Side-chain replacements in a minibinder against a DUF5675 domain-containing protein

The surface this binder covered on the DUF5675 domain-containing protein was made mostly of strands, with exposed hydrophobic side chains among charged ones, plus parts of nearby loops and a helix. The binder was a 90-residue helical minibinder. All the structures here, like every gain, loss or tie in binding, were computed rather than measured.

Target sequence: MELLLEREYDSSGTSGILSCEERFVCFTIELPWRDNKRMISCIPEGRYPLALRYSERHRWHLQVQNVPGRSLILLHKANNAAKELKGCIAPVSELVRPGVGKRSNDAFCKLMQLVKGGLERREEAWLRLTKL

Starting binder: MKELLDKIRKRYMNMKKYVEENGSEEDAQEIKRLMKKGKKVYKEKLAEYDAIPKGNHKERNKVLDEAGDKLLKIQQKMVDIVEKVKRENQ

Computed backbone of the complex, before any changes:
């Protein structure tokens, strides 16, 4: 399974369209691109393995693996990148403005329903990040 | 909905420009046809979406999903043409 994230960069935040095999899944929000600097930048374009992860804070969620120079890059719920993200990616149901969206919980649940079962069965899932 | 449509439209315009500058007349005609098809989907789905009350997220999301599916399939056809033109110009 391969997810495609097509992003548009802005100084206020990064917004994207997430799809699977030409099927629309949701929008995304991230921090602006700041040269892959930890805590302030979204991650580089590329192709990354996804892993199912559990934590008390986010419960079941996804980790984006093998990101150069970064650790703990996650797909988790948030509606405001500048306030809530430090390099992670948040699915959202609506885009309001660059890096800001609405109803992240609905989009996150849709994403997890799409990928969680396969990952529990040890099937591969990949995230491809490209410029829109 | 508008956010989806605007982002896809920008990508369509970039691909159209590339093919018109670097591809054959046949490629440019096909890109133009796909653009017209995308514009029709855009107008129809935006109207369907706007006709649904703002609080009815479930029904609005269905229209958004349908619009996204149709427009991303058209986008992929345009990407295939762009990749063909790139191979031919190398």
């Amino acid at each position: 399974m391969e997810l495609l994230l097509e992003r548009e960069y802005d100084s206020s935040g990064t917004s994207g369209i997430l799809s699977c095999e030409e099927r629309f899944v949701c929008f995304t929000i991230e921090l602006p691109w700041r040269d892959n600097k930890r805590m302030i930048s979204c991650i580089p374009e590329g192709r990354y393995p996804l892993a199912l992860r559990y934590s008390e804070r986010h419960r079941w969620h996804l980790q984006v693996q093998n990101v150069p120079g970064r650790s703990l890059i996650l797909l988790h719920k948030a509606n405001n990148a500048a306030k809530e993200l430090k390099g992670c990616i948040a699915p959202v149901s609506e885009l309001v403005r660059p890096g800001v969206g609405k109803r992240s919980n609905d989009a996150f649940c849709k994403l997890m329903q799409l990928v969680k079962g396969g990952l529990e069965r040890r099937e591969e899932a990949w995230l491809r990040l490209t410029k829109l | 909905m508008k956010e989806l449509l605007d982002k896809i439209r920008k990508r369509y315009m970039n691909m159209k420009k590339y093919v018109e500058e670097n591809g054959s007349e046949e490629d440019a005609q096909e890109i133009k046809r796909l653009m017209k098809k995308g514009k029709k989907v855009y107008k129809e789905k935006l109207a369907e979406y706007d006709a649904i009350p703002k609080g009815n997220h479930k029904e609005r999301n269905k229209v958004l999903d349908e619009a996204g599916d149709k427009l991303l399939k058209i986008q992929q056809k345009m990407v295939d043409i762009v990749e063909k033109v790139k191979r031919e110009n190398q």

Binder helix 1 placed L4 against target I17, F24 and F27, while its K7, K10 and R11 formed salt bridges with target E8 or E6. Helix 3 brought L64, D69 and L72 to target F24 and its neighbours. Each variant was built from and compared with the working design, meaning the best one up to that point.

With D to L at position 69 and Q to R at position 76, predicted affinity fell far below that of the start. On helix 3, D69 had rested against target R23 and hydrogen bonded to the backbone of target F24, while Q76 touched target E22. Leucine cannot make that hydrogen bond, but the variant could not be placed reliably, and this pair alone did not separate the two effects.

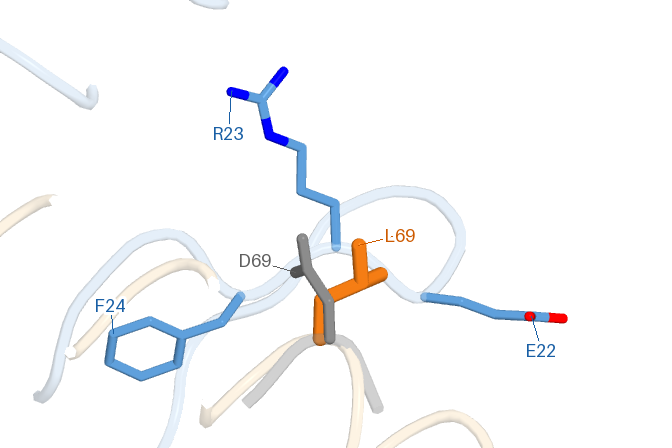
D to L at position 69, with the old side chain in gray, the new one in orange, and target E22, R23 and F24 in blue. Only one of the repeated predictions is pictured each time, with dashes for its possible hydrogen bonds; the text counts only contacts that most of the models share.

Following Q to R at position 76 alone, the complex showed essentially unchanged predicted binding. Arginine lay against target E22 just as glutamine had. This suggested that the previous loss came from replacing D69, or from the combination. The start remained the working design.

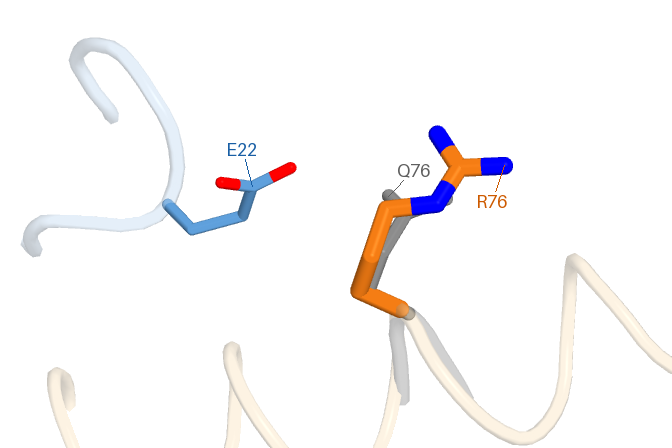
Q to R at position 76, beside target E22.

The variant with K to L at position 7 was predicted to bind far better. This helix 1 lysine had formed a salt bridge with target E8 and touched I17, L95 and L132. Leucine gave up the bridge and L95 but packed against E8, I17 and L132, while binder I8 gained contact with target I17 and binder K10 added packing against E8. A largely nonpolar site probably suited leucine better than a charged side chain. This became the working design.

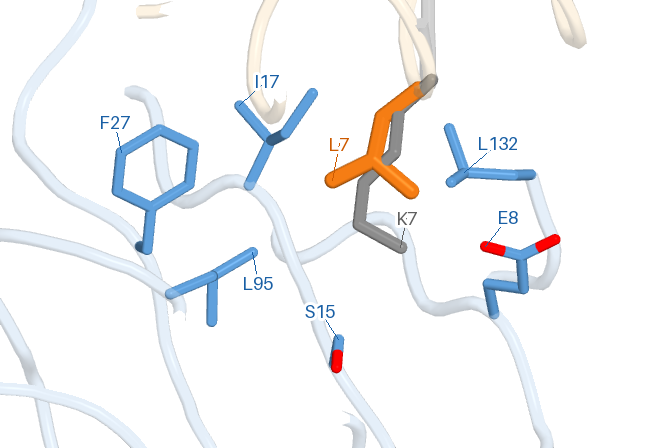
K to L at position 7, among target E8, S15, I17, F27, L95 and L132.

With Q to R at position 76 on this new background, computed affinity decreased. Arginine kept the contact with target E22 and added a salt bridge to it, so the contacts did not explain the loss. Q76 stayed.

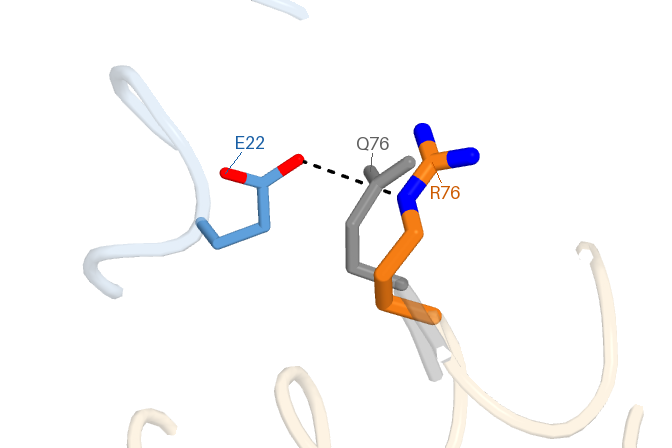
Q to R at position 76, with target E22.

Following K to Y at position 10 and Q to A at position 76, modelled binding was greatly impaired, and no dependable arrangement of the complex emerged. Tyrosine lacks the charge behind the K10 salt bridge to target E8, and alanine has little reach toward target E22. Either could have mattered, and neither was kept.

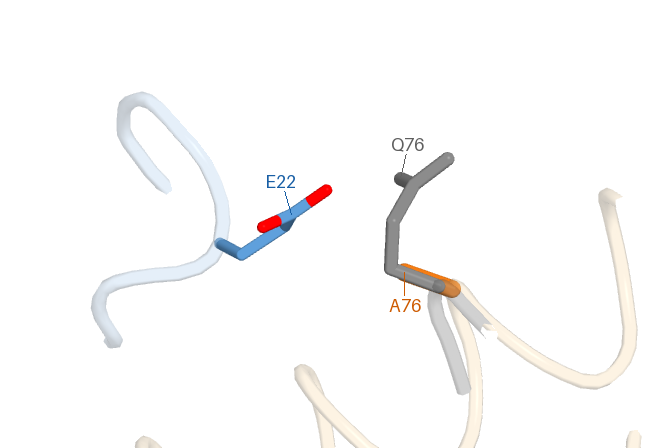
Q to A at position 76, near target E22.

The variant with L to P at position 72 was expected to bind far worse. Leucine had packed against target F24, whereas the proline variant had no trustworthy placement. Proline lacks the backbone NH that a helix uses for hydrogen bonding, so it may have distorted helix 3 besides removing a hydrophobic contact.

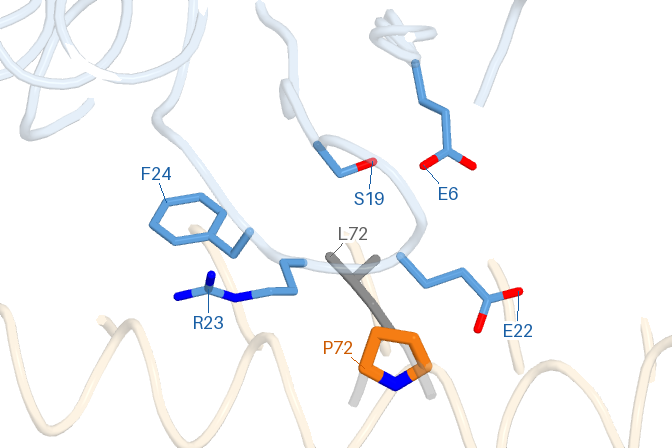
L to P at position 72, with target E6, S19, E22, R23 and F24.

After D to R at position 6, predicted affinity rose above that of the working design. The helix 1 aspartate had made no consistent target contact, while arginine formed a salt bridge with target E8. A long, positive side chain plausibly suited this acidic spot better than a short, negative one. Binder L4 lost contact with target I17, and binder K10 lost its packing on E8 but kept its salt bridge. R6 was carried forward with L7.

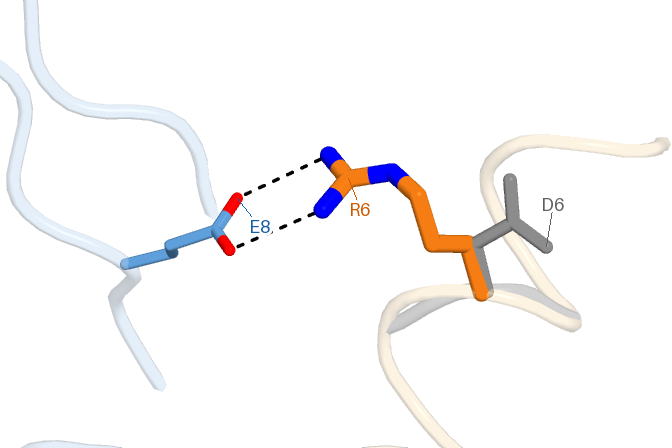
D to R at position 6, beside target E8.

Following H to F at position 57 and Q to K at position 75, both on helix 3, computed binding stayed about level. Phenylalanine leaned on target R103 as histidine had, and lysine turned a hydrogen bond with target E6 into a salt bridge. Each kept its partner, which may explain the tie, though opposing effects could have cancelled. Neither was adopted.

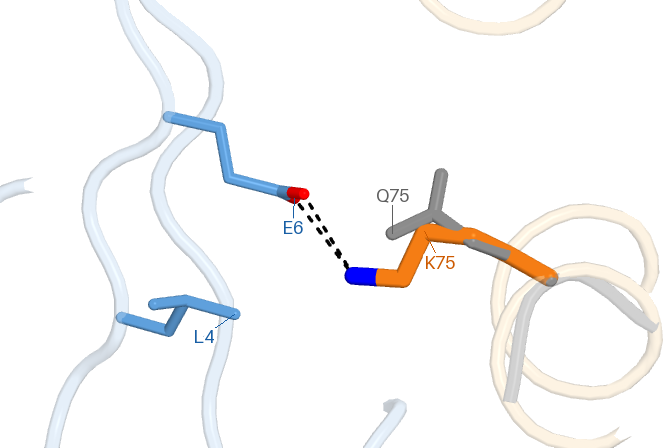
Q to K at position 75, with the target's L4 and E6.

The variant with K to R at position 10 and D to I at position 69 was predicted to bind far worse, and its position on the target was uncertain. Arginine preserved the charge that had paired with target E8. Isoleucine, however, could supply neither the salt bridge that D69 now made with target R23 nor its hydrogen bond to the F24 backbone. That made position 69 the likelier cause, although it was not changed alone.

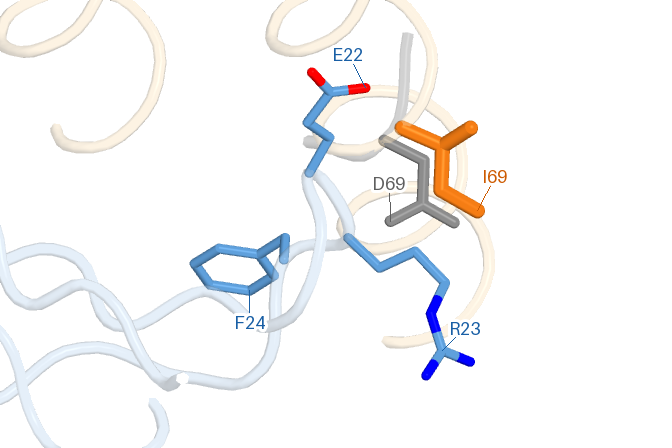
D to I at position 69, with target E22, R23 and F24.

With Q to R at position 76, now alongside R6 and L7, modelled affinity was roughly maintained. Both side chains simply rested against target E22, and the working design kept glutamine. A nearby opposite charge was evidently not enough to bring a gain.

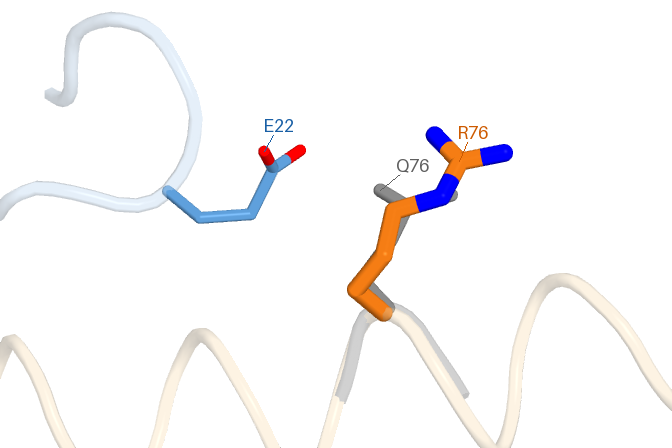
Q to R at position 76, next to target E22.

Following R to Y at position 11 and L to F at position 64, the complex showed much weaker predicted binding and no reliable geometry. On helix 1, R11 had formed a salt bridge with target E6 and touched L132, while L64 on helix 3 lay against target F24 and F27. The lost charge, the added ring at 64, or both could have been responsible.

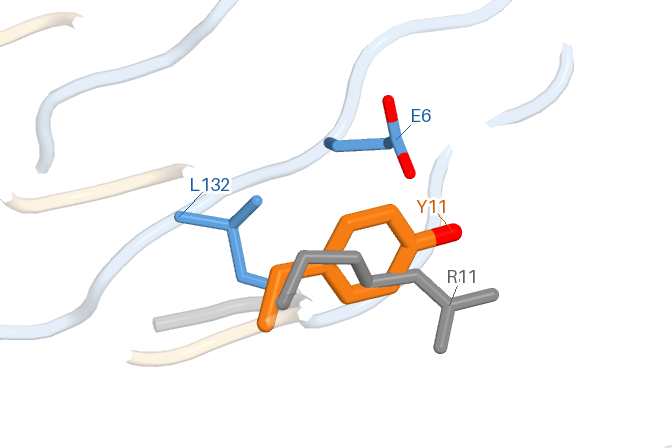
R to Y at position 11, laid onto the earlier design's pose, with target E6 and L132.

The variant with L to W at position 64 was also expected to bind far worse. It could not be positioned with confidence, so its contacts were unknown. One reading was that a large, rigid ring did not fit where leucine had met target F24 and F27.

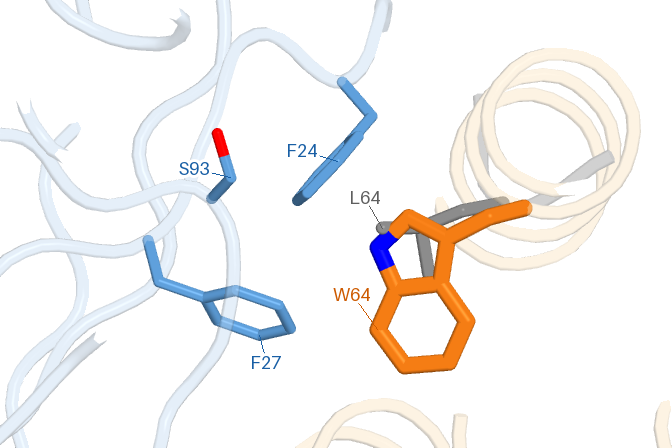
L to W at position 64, with target F24, F27 and S93.

After L to Y at position 72, computed affinity dropped steeply. Tyrosine retained leucine's contacts with target E22 and F24 and also reached S19. Elsewhere, binder I8 lost target I17, binder L64 lost target F27, and binder D69 lost its hydrogen bond to the F24 backbone. The larger residue seemed to have shifted the binder, gaining locally at the expense of both helices.

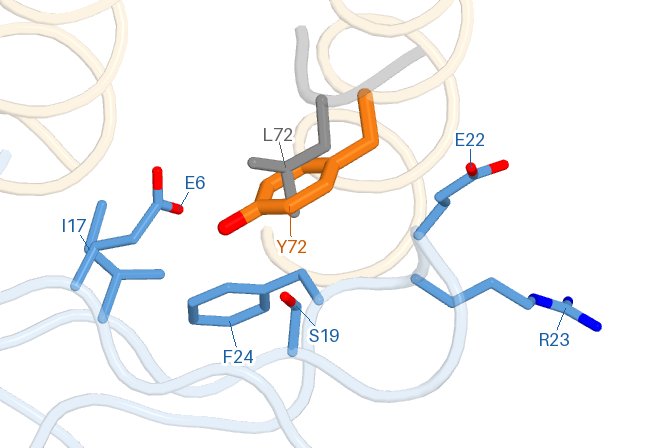
L to Y at position 72, among target E6, I17, S19, E22, R23 and F24.

Following L to M at position 4 on helix 1, modelled binding was impaired. Both residues packed against target F24 and F27, so the contacts gave no clear reason, though the more flexible methionine may have cost more to hold in place. Leucine was retained.

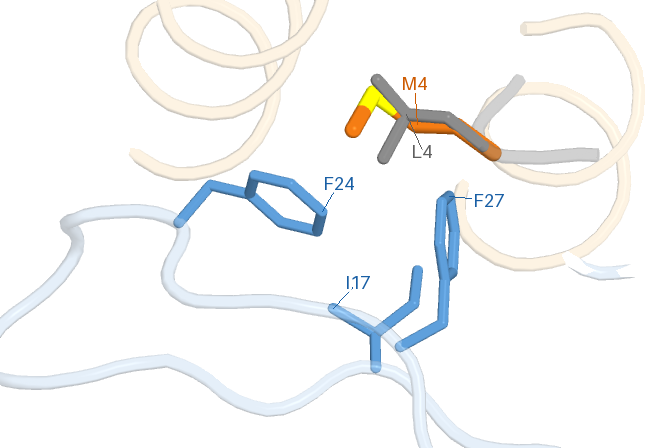
L to M at position 4, with target I17, F24 and F27.

The variant with L to A at position 64 was predicted to bind far worse. Where leucine had covered target F24 and F27, alanine only grazed F24. Taken with the tryptophan result, this suggested that the position needed reach without excessive bulk.

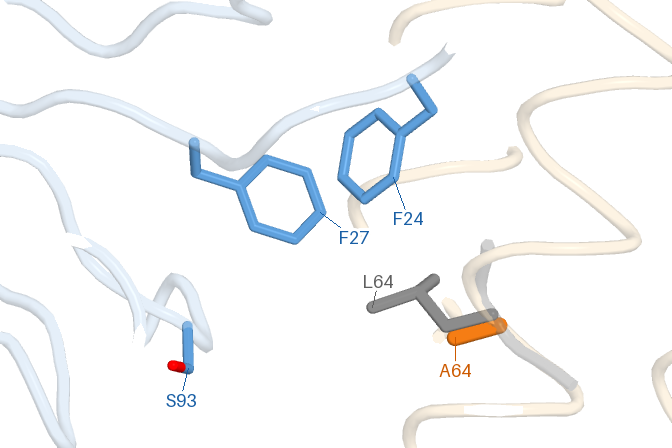
L to A at position 64, with target F24, F27 and S93.

With N to D at position 61 and L to R at position 64, predicted affinity increased. On helix 3, N61 had only brushed target R103, whereas aspartate formed a salt bridge with it. Arginine at 64 kept contact with target F24, lost F27 and hydrogen bonded to the backbone of target S93, consistent with a long, slender side chain fitting here. These gains apparently outweighed placing D61 near the negative target D106 and R64 near the positive target R103 and K110. Both replacements entered the working design, and neither could be credited separately.

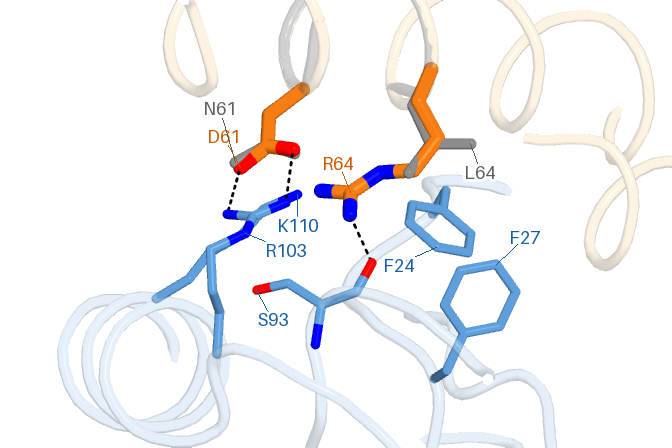
N to D at position 61 and L to R at position 64, with target F24, F27, S93, R103 and K110.

Following L to Y at position 4 and L to Q at position 72, computed binding was greatly weakened. Tyrosine kept target F24 and F27 and added I17, and binder R64 picked up F27. Glutamine touched target E22 but no longer F24. Lost hydrophobic packing at 72 was a plausible cause, although crowding at 4 could not be excluded.

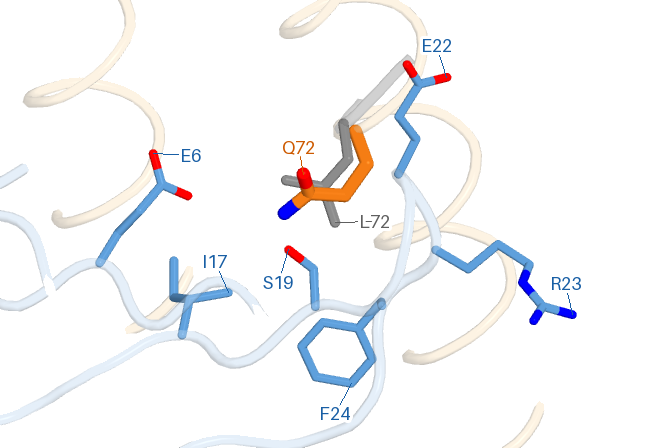
L to Q at position 72, among target E6, I17, S19, E22, R23 and F24.

The variant with I to L at position 8 was expected to bind about equally well. Either side chain packed against target I17 from helix 1, as might be expected from their similar size and chemistry. Binder R64 gained contact with target F27, while binder N14 lost a hydrogen bond to the backbone of target L132. Isoleucine stayed.

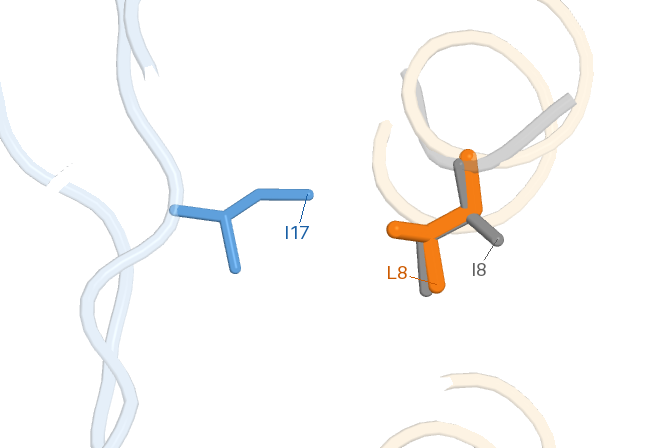
I to L at position 8, beside target I17.

The best design overall carried D to R at position 6, K to L at position 7, N to D at position 61 and L to R at position 64. It had a confidently modelled interface and was predicted to bind far better than the start.

Final binder: MKELLRLIRKRYMNMKKYVEENGSEEDAQEIKRLMKKGKKVYKEKLAEYDAIPKGNHKERDKVRDEAGDKLLKIQQKMVDIVEKVKRENQ

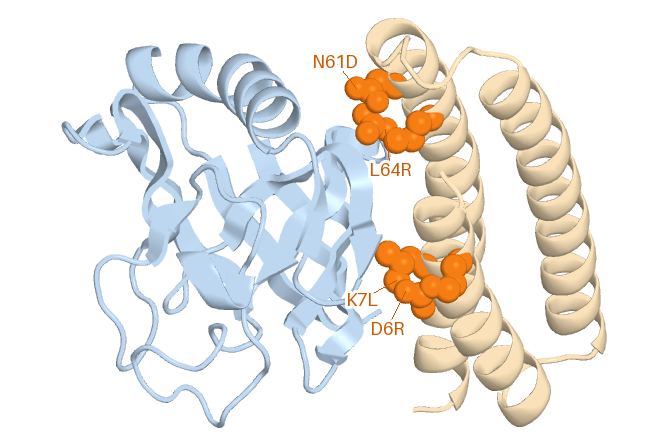
The whole final complex, with the target in pale blue, the binder in pale orange and the side chains that differ from the start as orange spheres.

Against this target, the predictions favored medium-sized aliphatic side chains over the hydrophobic patch formed by target I17, F24, F27 and L132. That meant leucine at binder positions 4, 7 and 72, and isoleucine or leucine at 8. Position 64 appeared to need enough length to reach target F24, supplied by leucine or, with better predicted binding, by arginine together with aspartate at 61.

Around that patch they favored complementary charges: binder R6 and K10 toward target E8, R11 toward target E6, D61 toward target R103, and D69 toward target R23 and the F24 backbone. Only R6 was tested alone among these, and the salt bridge from binder D65 to target K110 was never probed. Binder positions 57 and 75 tolerated a joint replacement, while arginine at 76 never improved on glutamine.

The predictions argued against lysine at 7, methionine at 4, alanine or tryptophan at 64, and proline or tyrosine at 72. On the less direct evidence of paired replacements, they also disfavored glutamine at 72, tyrosine at 4, 10 or 11, phenylalanine at 64, and a hydrophobic side chain in place of binder D69.